Substitutions in an antibody Fv against acyl carrier protein

Target, acyl carrier protein from Pseudoramibacter porci: MEEKIIEMLKENDDSIDYASETHLIDDGLLDSFGVIALVADLEDAFDVEIGTADLIPAHFNSVKAIAELIQKRL

Starting Fv, with heavy chain (HC) and light chain (LC) each numbered sequentially: VH: EVQLVESGGGLVKPGGSLRLSCAASGFTHNLSIWNWVRQAPGKGLEWVGRIGDKSKGYPTDYAAPVKGRFTISRDDSKNTLYLQMNSLKSEDTAVYYCTTLNLFTPDGHLPYYWGQGTLVTVSS VL: QSVLTQPPSVSGAPGQRVTISCTGSSSNIEGKNLAYWYQQLPGTAPKLIIYGNKKRQSGVPDRFSASKSGPSASLAITGLQAEDEADYYCQSEGFRRGEESVFGTGTKVTVL

Folding the sequences together gives this model.
Amino acid sequence: MEEKIIEMLKENDDSIDYASETHLIDDGLLDSFGVIALVADLEDAFDVEIGTADLIPAHFNSVKAIAELIQKRL
Amino acid sequence: EVQLVESGGGLVKPGGSLRLSCAASGFTHNLSIWNWVRQAPGKGLEWVGRIGDKSKGYPTDYAAPVKGRFTISRDDSKNTLYLQMNSLKSEDTAVYYCTTLNLFTPDGHLPYYWGQGTLVTVSS
Amino acid sequence: QSVLTQPPSVSGAPGQRVTISCTGSSSNIEGKNLAYWYQQLPGTAPKLIIYGNKKRQSGVPDRFSASKSGPSASLAITGLQAEDEADYYCQSEGFRRGEESVFGTGTKVTVL
């Protein structure tokens, strides 16, 4: 799961070590375009629905946090 | 609740310039995408361009008919979007709407908002 | 070339179901692009009704629904009411640098 998430993030920007980052949103490494594109990719790849209430920085600040959000929706 | 108010429209001759503003009131978020959308009288909606957030240096994209003539900018300290229109043509006559999409609101909502528009008329 | 084709008009009696198609090239609708739908009542600004392919905006009745499959997106209105008489536009958005957002040609819904 996390490896797929990293591949999706790298399609947007491949210069970042996503596995080690814990503040993707807070440090500006993932912008508005990146979040919307990632959500679309996650919903498609994992057959889940990510609602507007799920769109908080805590869910997107790390690959681990993103994976945990997906697990809750499976 | 966010409200968007466009201003700066009016009558201008071909080859002229105008600067449109769109002021947001209420809560907005720095992680946001703003658009300009126009509608010629009796016609459909046409996307003009967009601007992203500060995280990636306010990236912009433009529709082909306006590229090189129009410039989008934003001032987050004033919650205001701008459209600088240069070398105006009669085919630029339209109502211009601003729109915003805000991420990461305090309530976890994703507000999509439109202004009521400002009319630009390009005529001799 | 970046055109989203909608039927110019559709009509239905009160209580009936109408659908509006929105068809583009594979790069405009198919794949990762997101479809949006707007309602424009006469003399007013457009109002967002559907975002993210199928999600209803706050305050939009559940008789409005949408889907996306292949090169096409679709908006359905069930239980058609007089106040649904408006122009409807689809939009394709990929949120990618260098790509344009595209609006559909528009569909007038008439309630008979």

None of these antibodies has been made or assayed; the structures and binding effects are all predictions.

1. The first trial makes HC L31E/I33L in the starting design, our initial reference. HC L31 grazes target I25, D31 and S32, while HC I33 rests against target S32 and F33. Predicted affinity is essentially unchanged. The glutamate only skims the target, and the leucine keeps F33. The pose shifts, and HC L101 picks up target S32 and F33, perhaps offsetting the hydrogen bonds that HC D53 loses.

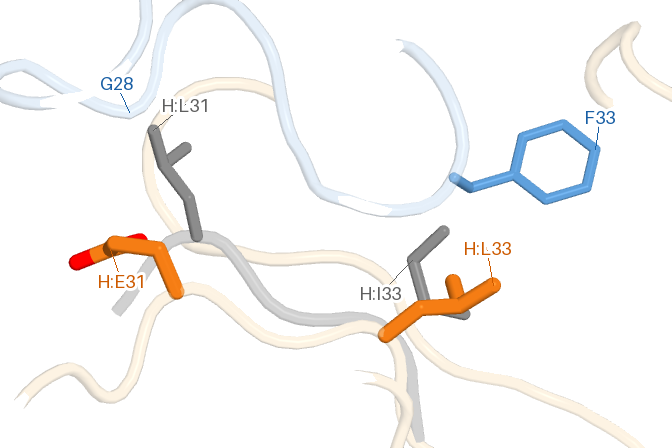
HC L31E/I33L near target G28 and F33, with old side chains in gray, new ones in orange and target residues in blue. Each close-up shows one of several predicted models, with close polar atoms joined by dashes; some don't hold up in repeat predictions, and the text doesn't count them.

2. In HC S32N/S55Y, the first serine makes a backbone hydrogen bond to target S32 and the second touches target G28. The variant comes out level in the prediction. The asparagine finds no steady partner, while the tyrosine spreads over target D27 and G28, so loss and gain may cancel.

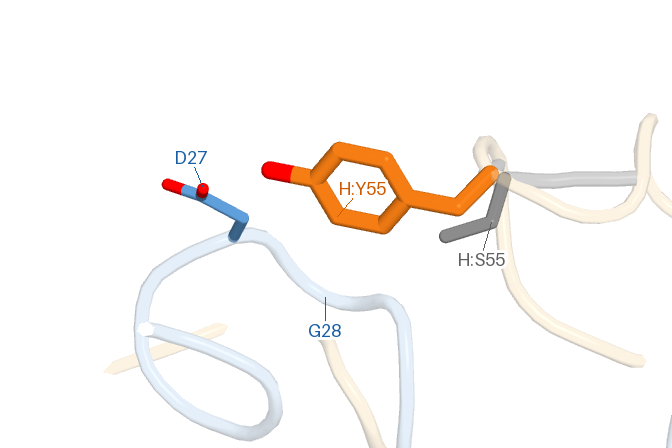
HC S55Y beside target D27 and G28.

3. Next, HC L103I/G108A accompanies LC K55R. HC L103 lies against target S32, V35 and I36, and HC G108 pairs backbones with target A53. LC K55 forms a salt bridge to target E43 and a hydrogen bond to the I50 backbone. Computed binding stays about the same. The isoleucine keeps the same neighbors, the alanine's backbone bonds to target T52, and the arginine adds a salt bridge to target E49, though LC K32 loses its bridge to target E11. These conservative substitutions seem to preserve the chemistry without improving it.

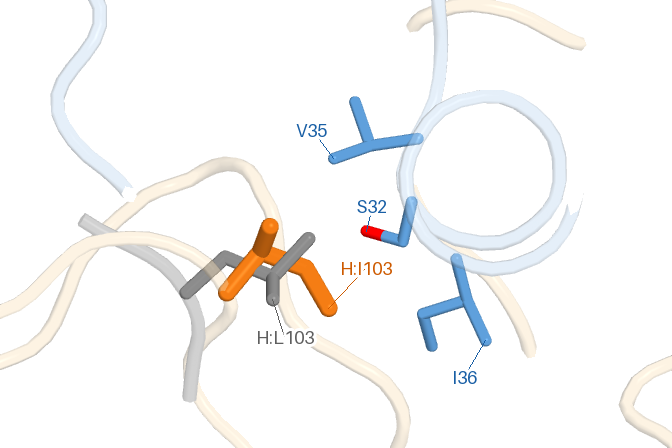
HC L103I with target S32, V35 and I36.

4. This trial combines HC S55A with LC K32D. The serine touches target G28, and the lysine forms salt bridges with target E11 and D41. Predicted affinity decreases. In a shifted pose the alanine still reaches G28, but the aspartate puts a negative charge near E11. Charge reversal at an acidic patch is the likelier cause.

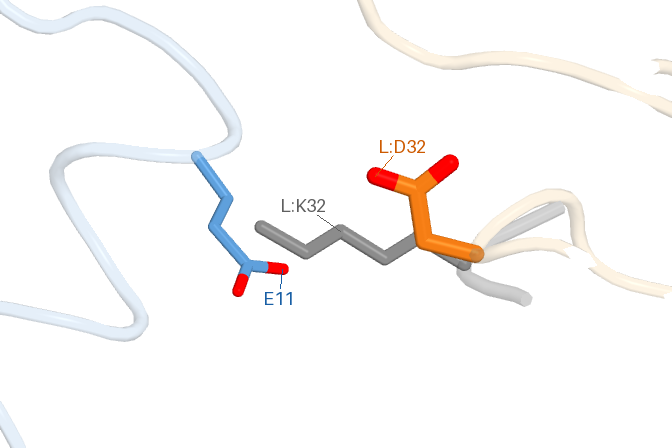
LC K32D near target E11.

5. HC D53G is paired with LC K55M/F95L. HC D53 hydrogen-bonds to target S32 while sitting near the like-charged D31; LC K55 holds target E43 and I50, and LC F95 leans on target I36. The combination is computed to be unfavorable. The glycine has no steady contact, the methionine only brushes the surface, and the leucine meets target A37. Lost polar contacts on both chains could explain this, though their shares cannot be separated.

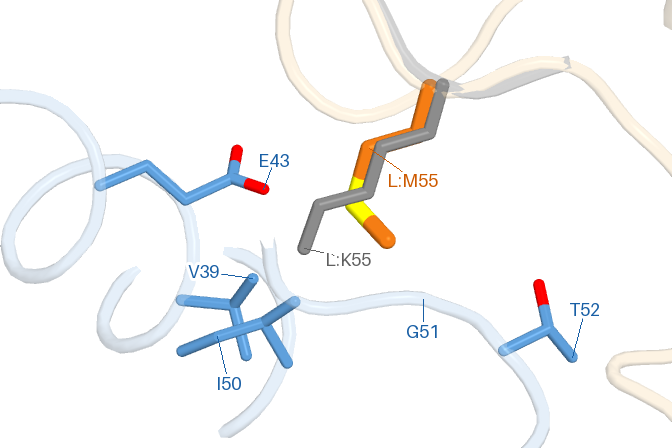
LC K55M with target V39, E43, I50, G51 and T52.

6. HC G108R and LC F95T replace the glycine bonded to the target A53 backbone and the phenylalanine against target I36. The prediction shows no appreciable change. The arginine only grazes target T52, which HC L110 releases, while the threonine contacts target I36 and A37. An aromatic ring appears unnecessary at LC 95.

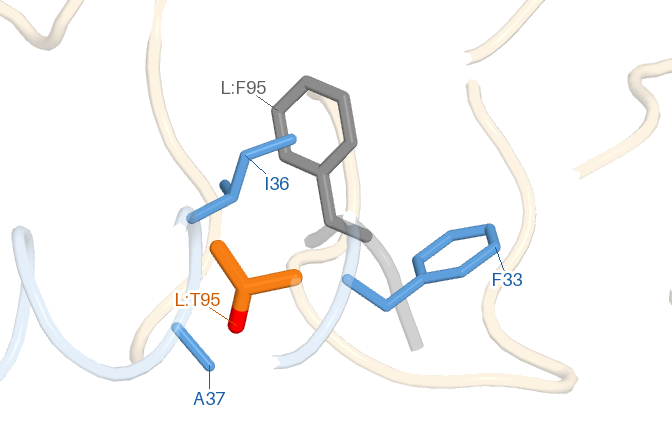
LC F95T with target F33, I36 and A37.

7. HC L31N/S55L changes a leucine that skims target I25, D31 and S32, and the serine against target G28. Modelled binding is on a par with the reference. The pose moves, the asparagine stays peripheral, and the new leucine covers target D27 and G28. Extra contact with this loop seems to buy little.

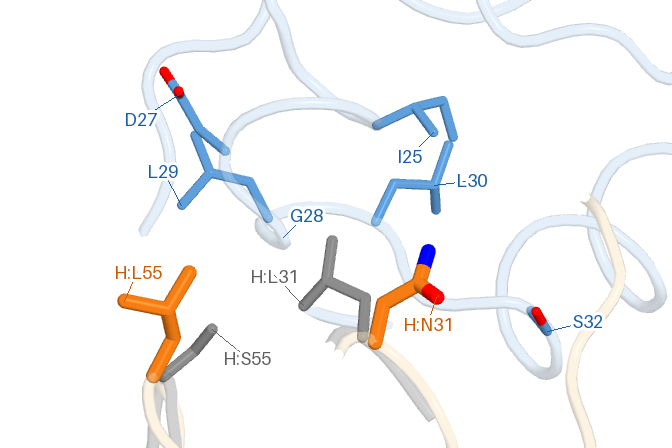
HC L31N/S55L with target I25, D27, G28, L29, L30 and S32.

8. Here HC L110T joins LC K55M. The leucine contacts target T52, and the lysine engages target E43 and I50. Predicted affinity holds steady. The threonine has no stable contact, but in the shifted pose the methionine settles against target V39, G51 and L55. Nonpolar packing may substitute for the salt bridge when the methionine can seat itself, which it hardly does in trial 5.

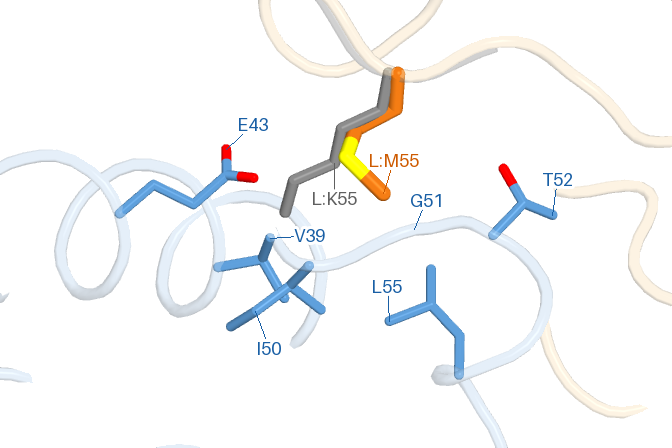
LC K55M among target V39, E43, I50, G51, T52 and L55.

9. HC D53Y and LC Y51N alter the aspartate bonded to target S32 and a framework tyrosine in light contact with target T52. The pair is predicted to impair binding severely. No reliable pose emerges, so there are no contacts to explain the loss.

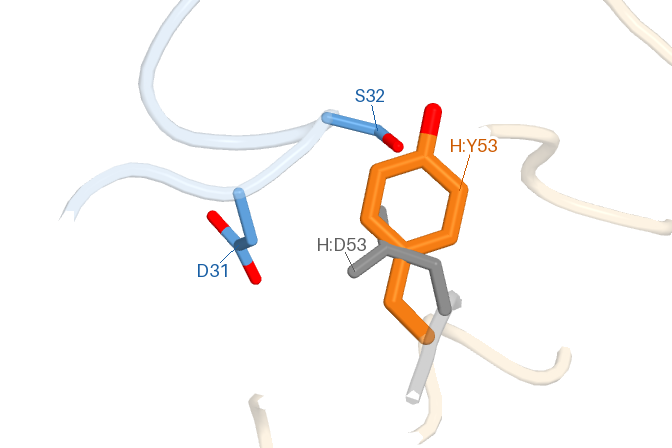
HC D53Y laid onto the reference pose, with target D31 and S32.

10. HC L103Y/F104V/G108L falls entirely within CDR-H3. HC F104 occupies a hydrophobic patch formed by target I25, V35, L55, I56, P57 and F60; HC L103 lies along target S32, V35 and I36, and HC G108 bonds to target A53. The variant comes out behind in the prediction. The tyrosine and the new leucine both find contacts, but the valine reaches only target I25 and P57. It is probably too short for the patch, although its effect is not isolated.

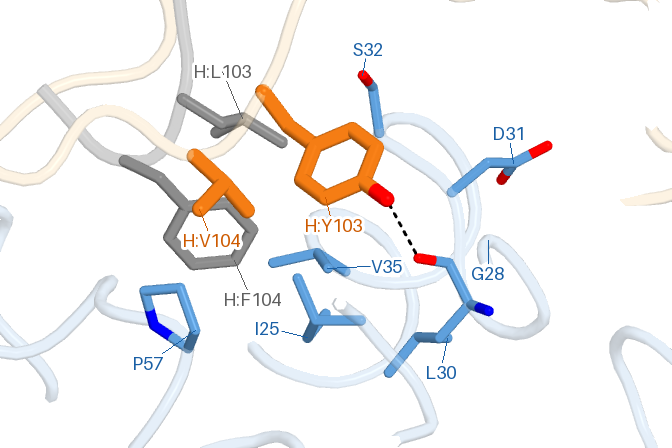
HC L103Y/F104V with target I25, G28, L30, D31, S32, V35 and P57.

11. HC L31I/S55L comes with LC K55P. HC L31 is peripheral, HC S55 touches target G28, and LC K55 bonds to target E43 and I50. Predicted affinity decreases. The new leucine retains G28, while neither the isoleucine nor the proline holds a contact. Since HC S55L is tolerated in trial 7, suspicion falls on the proline, which offers neither lysine's charge nor methionine's reach.

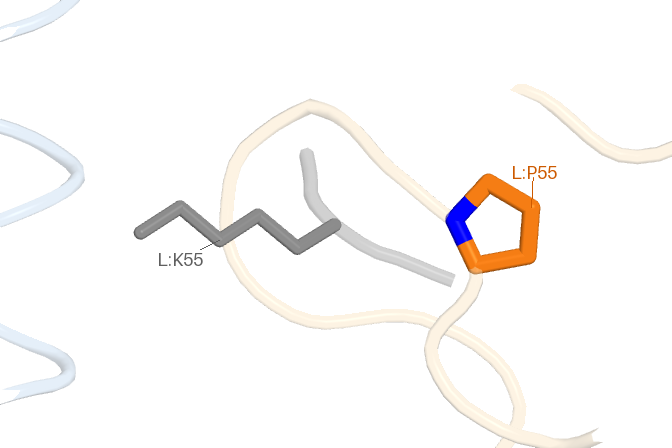
LC K55P, with no target residue close enough to draw.

12. HC F104L and LC F95T replace the phenylalanines on the target's hydrophobic patch and on target I36, respectively. Predicted affinity increases greatly, and this variant replaces the starting design as the reference. The leucine covers the whole patch and adds a backbone hydrogen bond to target S32, while the threonine sits on target A37. The pose shifts: HC L101 meets target S32 and F33, the HC N102 backbone bonds to target S32, and HC D53 lets go of that serine. Leucine may fill the patch while letting CDR-H3 seat more favorably. Trial 6, where LC F95T brings no gain, points toward HC F104L, but the two may act together.

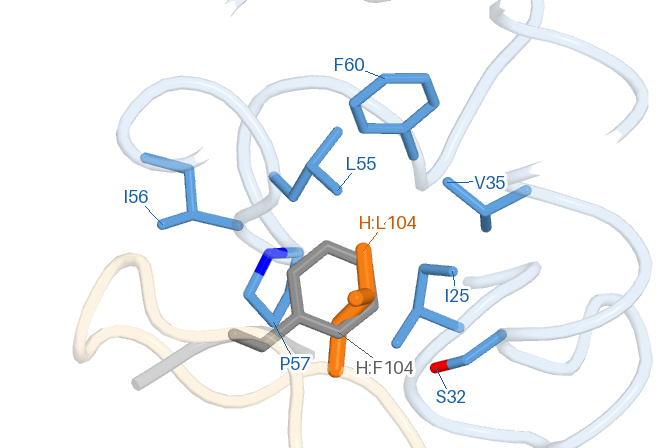
HC F104L with target I25, S32, V35, L55, I56, P57 and F60.

13. On this reference come HC L31T/H109G and LC E99G. HC L31 grazes target G28, HC H109 grazes target T52, and LC E99 has no steady partner. The set is predicted to improve binding and is carried forward as the reference. HC G109 pairs its backbone with that of target T52, HC L110 gains target L55, and LC K55 adds packing against target E43. Glycine's flexibility plausibly lets the loop approach. The other new residues make no stable contact, though removing a glutamate could also help against an acidic target.

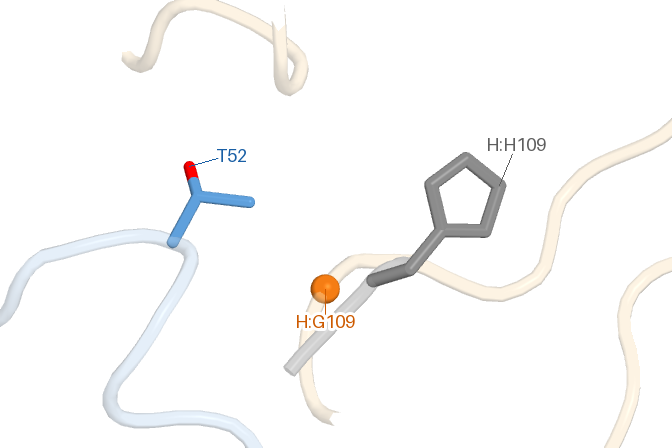
HC H109G beside target T52.

14. HC D53P is combined with LC Y51L/E93Y. HC D53 lies near target D31, and LC E93 touches target F33. LC Y51 now nestles against target I36, T52 and L55 and hydrogen-bonds to T52. The result is computed to be strongly unfavorable. The leucine keeps only I36, the new tyrosine stays on F33, and the proline skims target G28; HC L103 and P106 also lose contacts. Losing the ring and hydroxyl of LC Y51 is a plausible cause, but the proline may also distort CDR-H2.

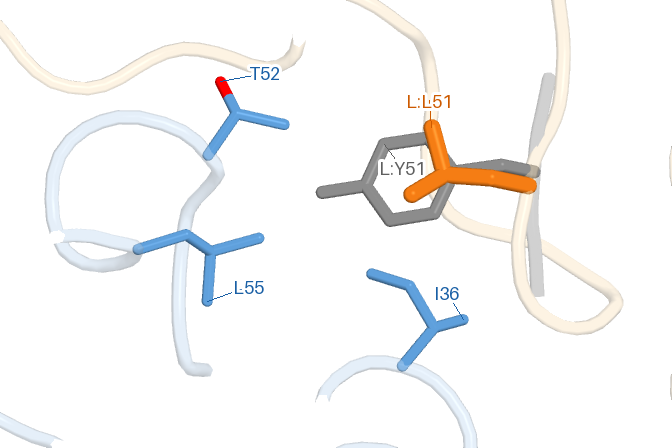
LC Y51L with target I36, T52 and L55.

15. HC D53S and LC K32D/E93I change the aspartate near target D31, the lysine bridging to target E11, and the glutamate on target F33. The variant falls behind the reference in the prediction. The isoleucine keeps F33, while the serine and the new aspartate make no steady contact. Any relief of repulsion at target D31 seems outweighed, perhaps by the same charge reversal seen in trial 4.

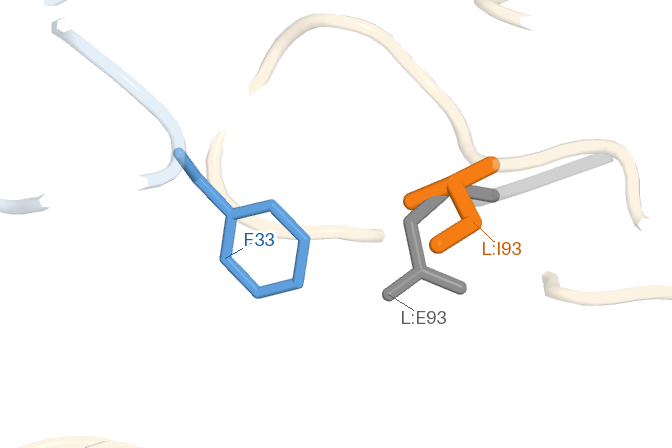
LC E93I beside target F33.

16. In HC N102I/G108L, the asparagine makes a backbone hydrogen bond to target S32, and the glycine lightly touches target A53, L55 and I56. Predicted affinity decreases sharply. The isoleucine loses the bond, the new leucine finds no partner, and HC L103 releases target G28 and D31 as HC L104 releases F60. Because the lost bond involves the backbone, altered loop shape is a reasonable inference, with either substitution possibly responsible.

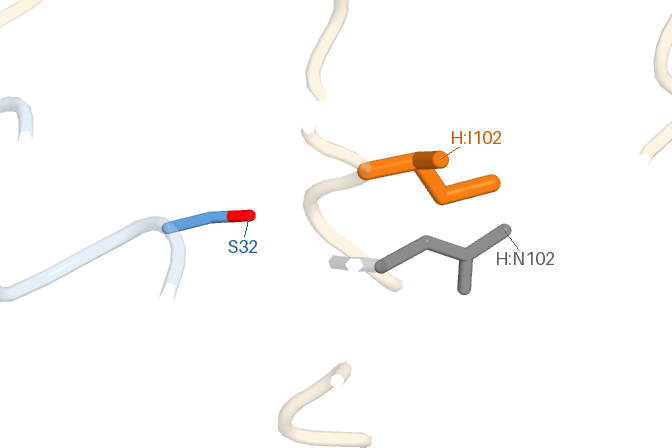
HC N102I beside target S32.

The best design is that of trial 13, carrying HC L31T/F104L/H109G and LC F95T/E99G, with a confidently modelled interface and predicted binding far better than at the start: VH: EVQLVESGGGLVKPGGSLRLSCAASGFTHNTSIWNWVRQAPGKGLEWVGRIGDKSKGYPTDYAAPVKGRFTISRDDSKNTLYLQMNSLKSEDTAVYYCTTLNLLTPDGGLPYYWGQGTLVTVSS VL: QSVLTQPPSVSGAPGQRVTISCTGSSSNIEGKNLAYWYQQLPGTAPKLIIYGNKKRQSGVPDRFSASKSGPSASLAITGLQAEDEADYYCQSEGTRRGGESVFGTGTKVTVL

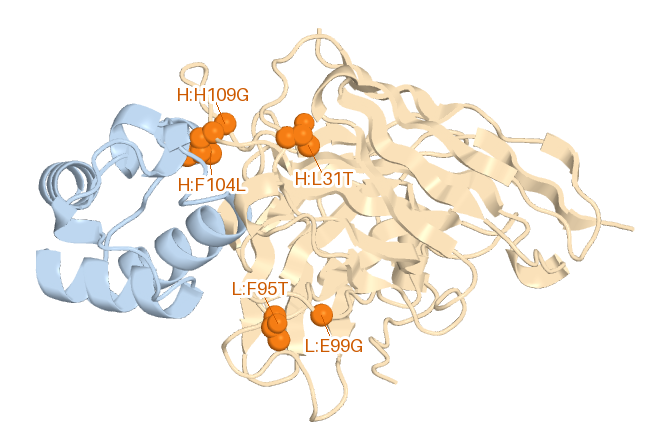
The whole final complex, with the target pale blue, the binder pale orange and side chains that differ from the start as orange spheres.

The predictions favor an interface carried by CDR-H3. HC 104 needs a hydrophobic side chain that spans target I25, V35, L55, I56, P57 and F60; leucine does so in the best design, whereas valine falls short. Leucines at HC 101 and 110 cover target F33, I36 and L55, while asparagine at HC 102 and glycine at HC 109 supply backbone bonds to target S32 and T52. On the light chain, the favored residues are tyrosine at 51, lysine at 32 facing target E11, and a long side chain at 55 near target E43, with threonine sufficient at 95. HC 31 and 55 appear to offer little leverage.

The predictions argue against aspartate at LC 32, proline at LC 55, smaller residues at LC 51, and HC N102I. Every variant carrying HC G108L or replacing HC D53 also comes out behind, even though that aspartate sits near a like charge. All of these substitutions come in combinations, so each individual preference remains an inference.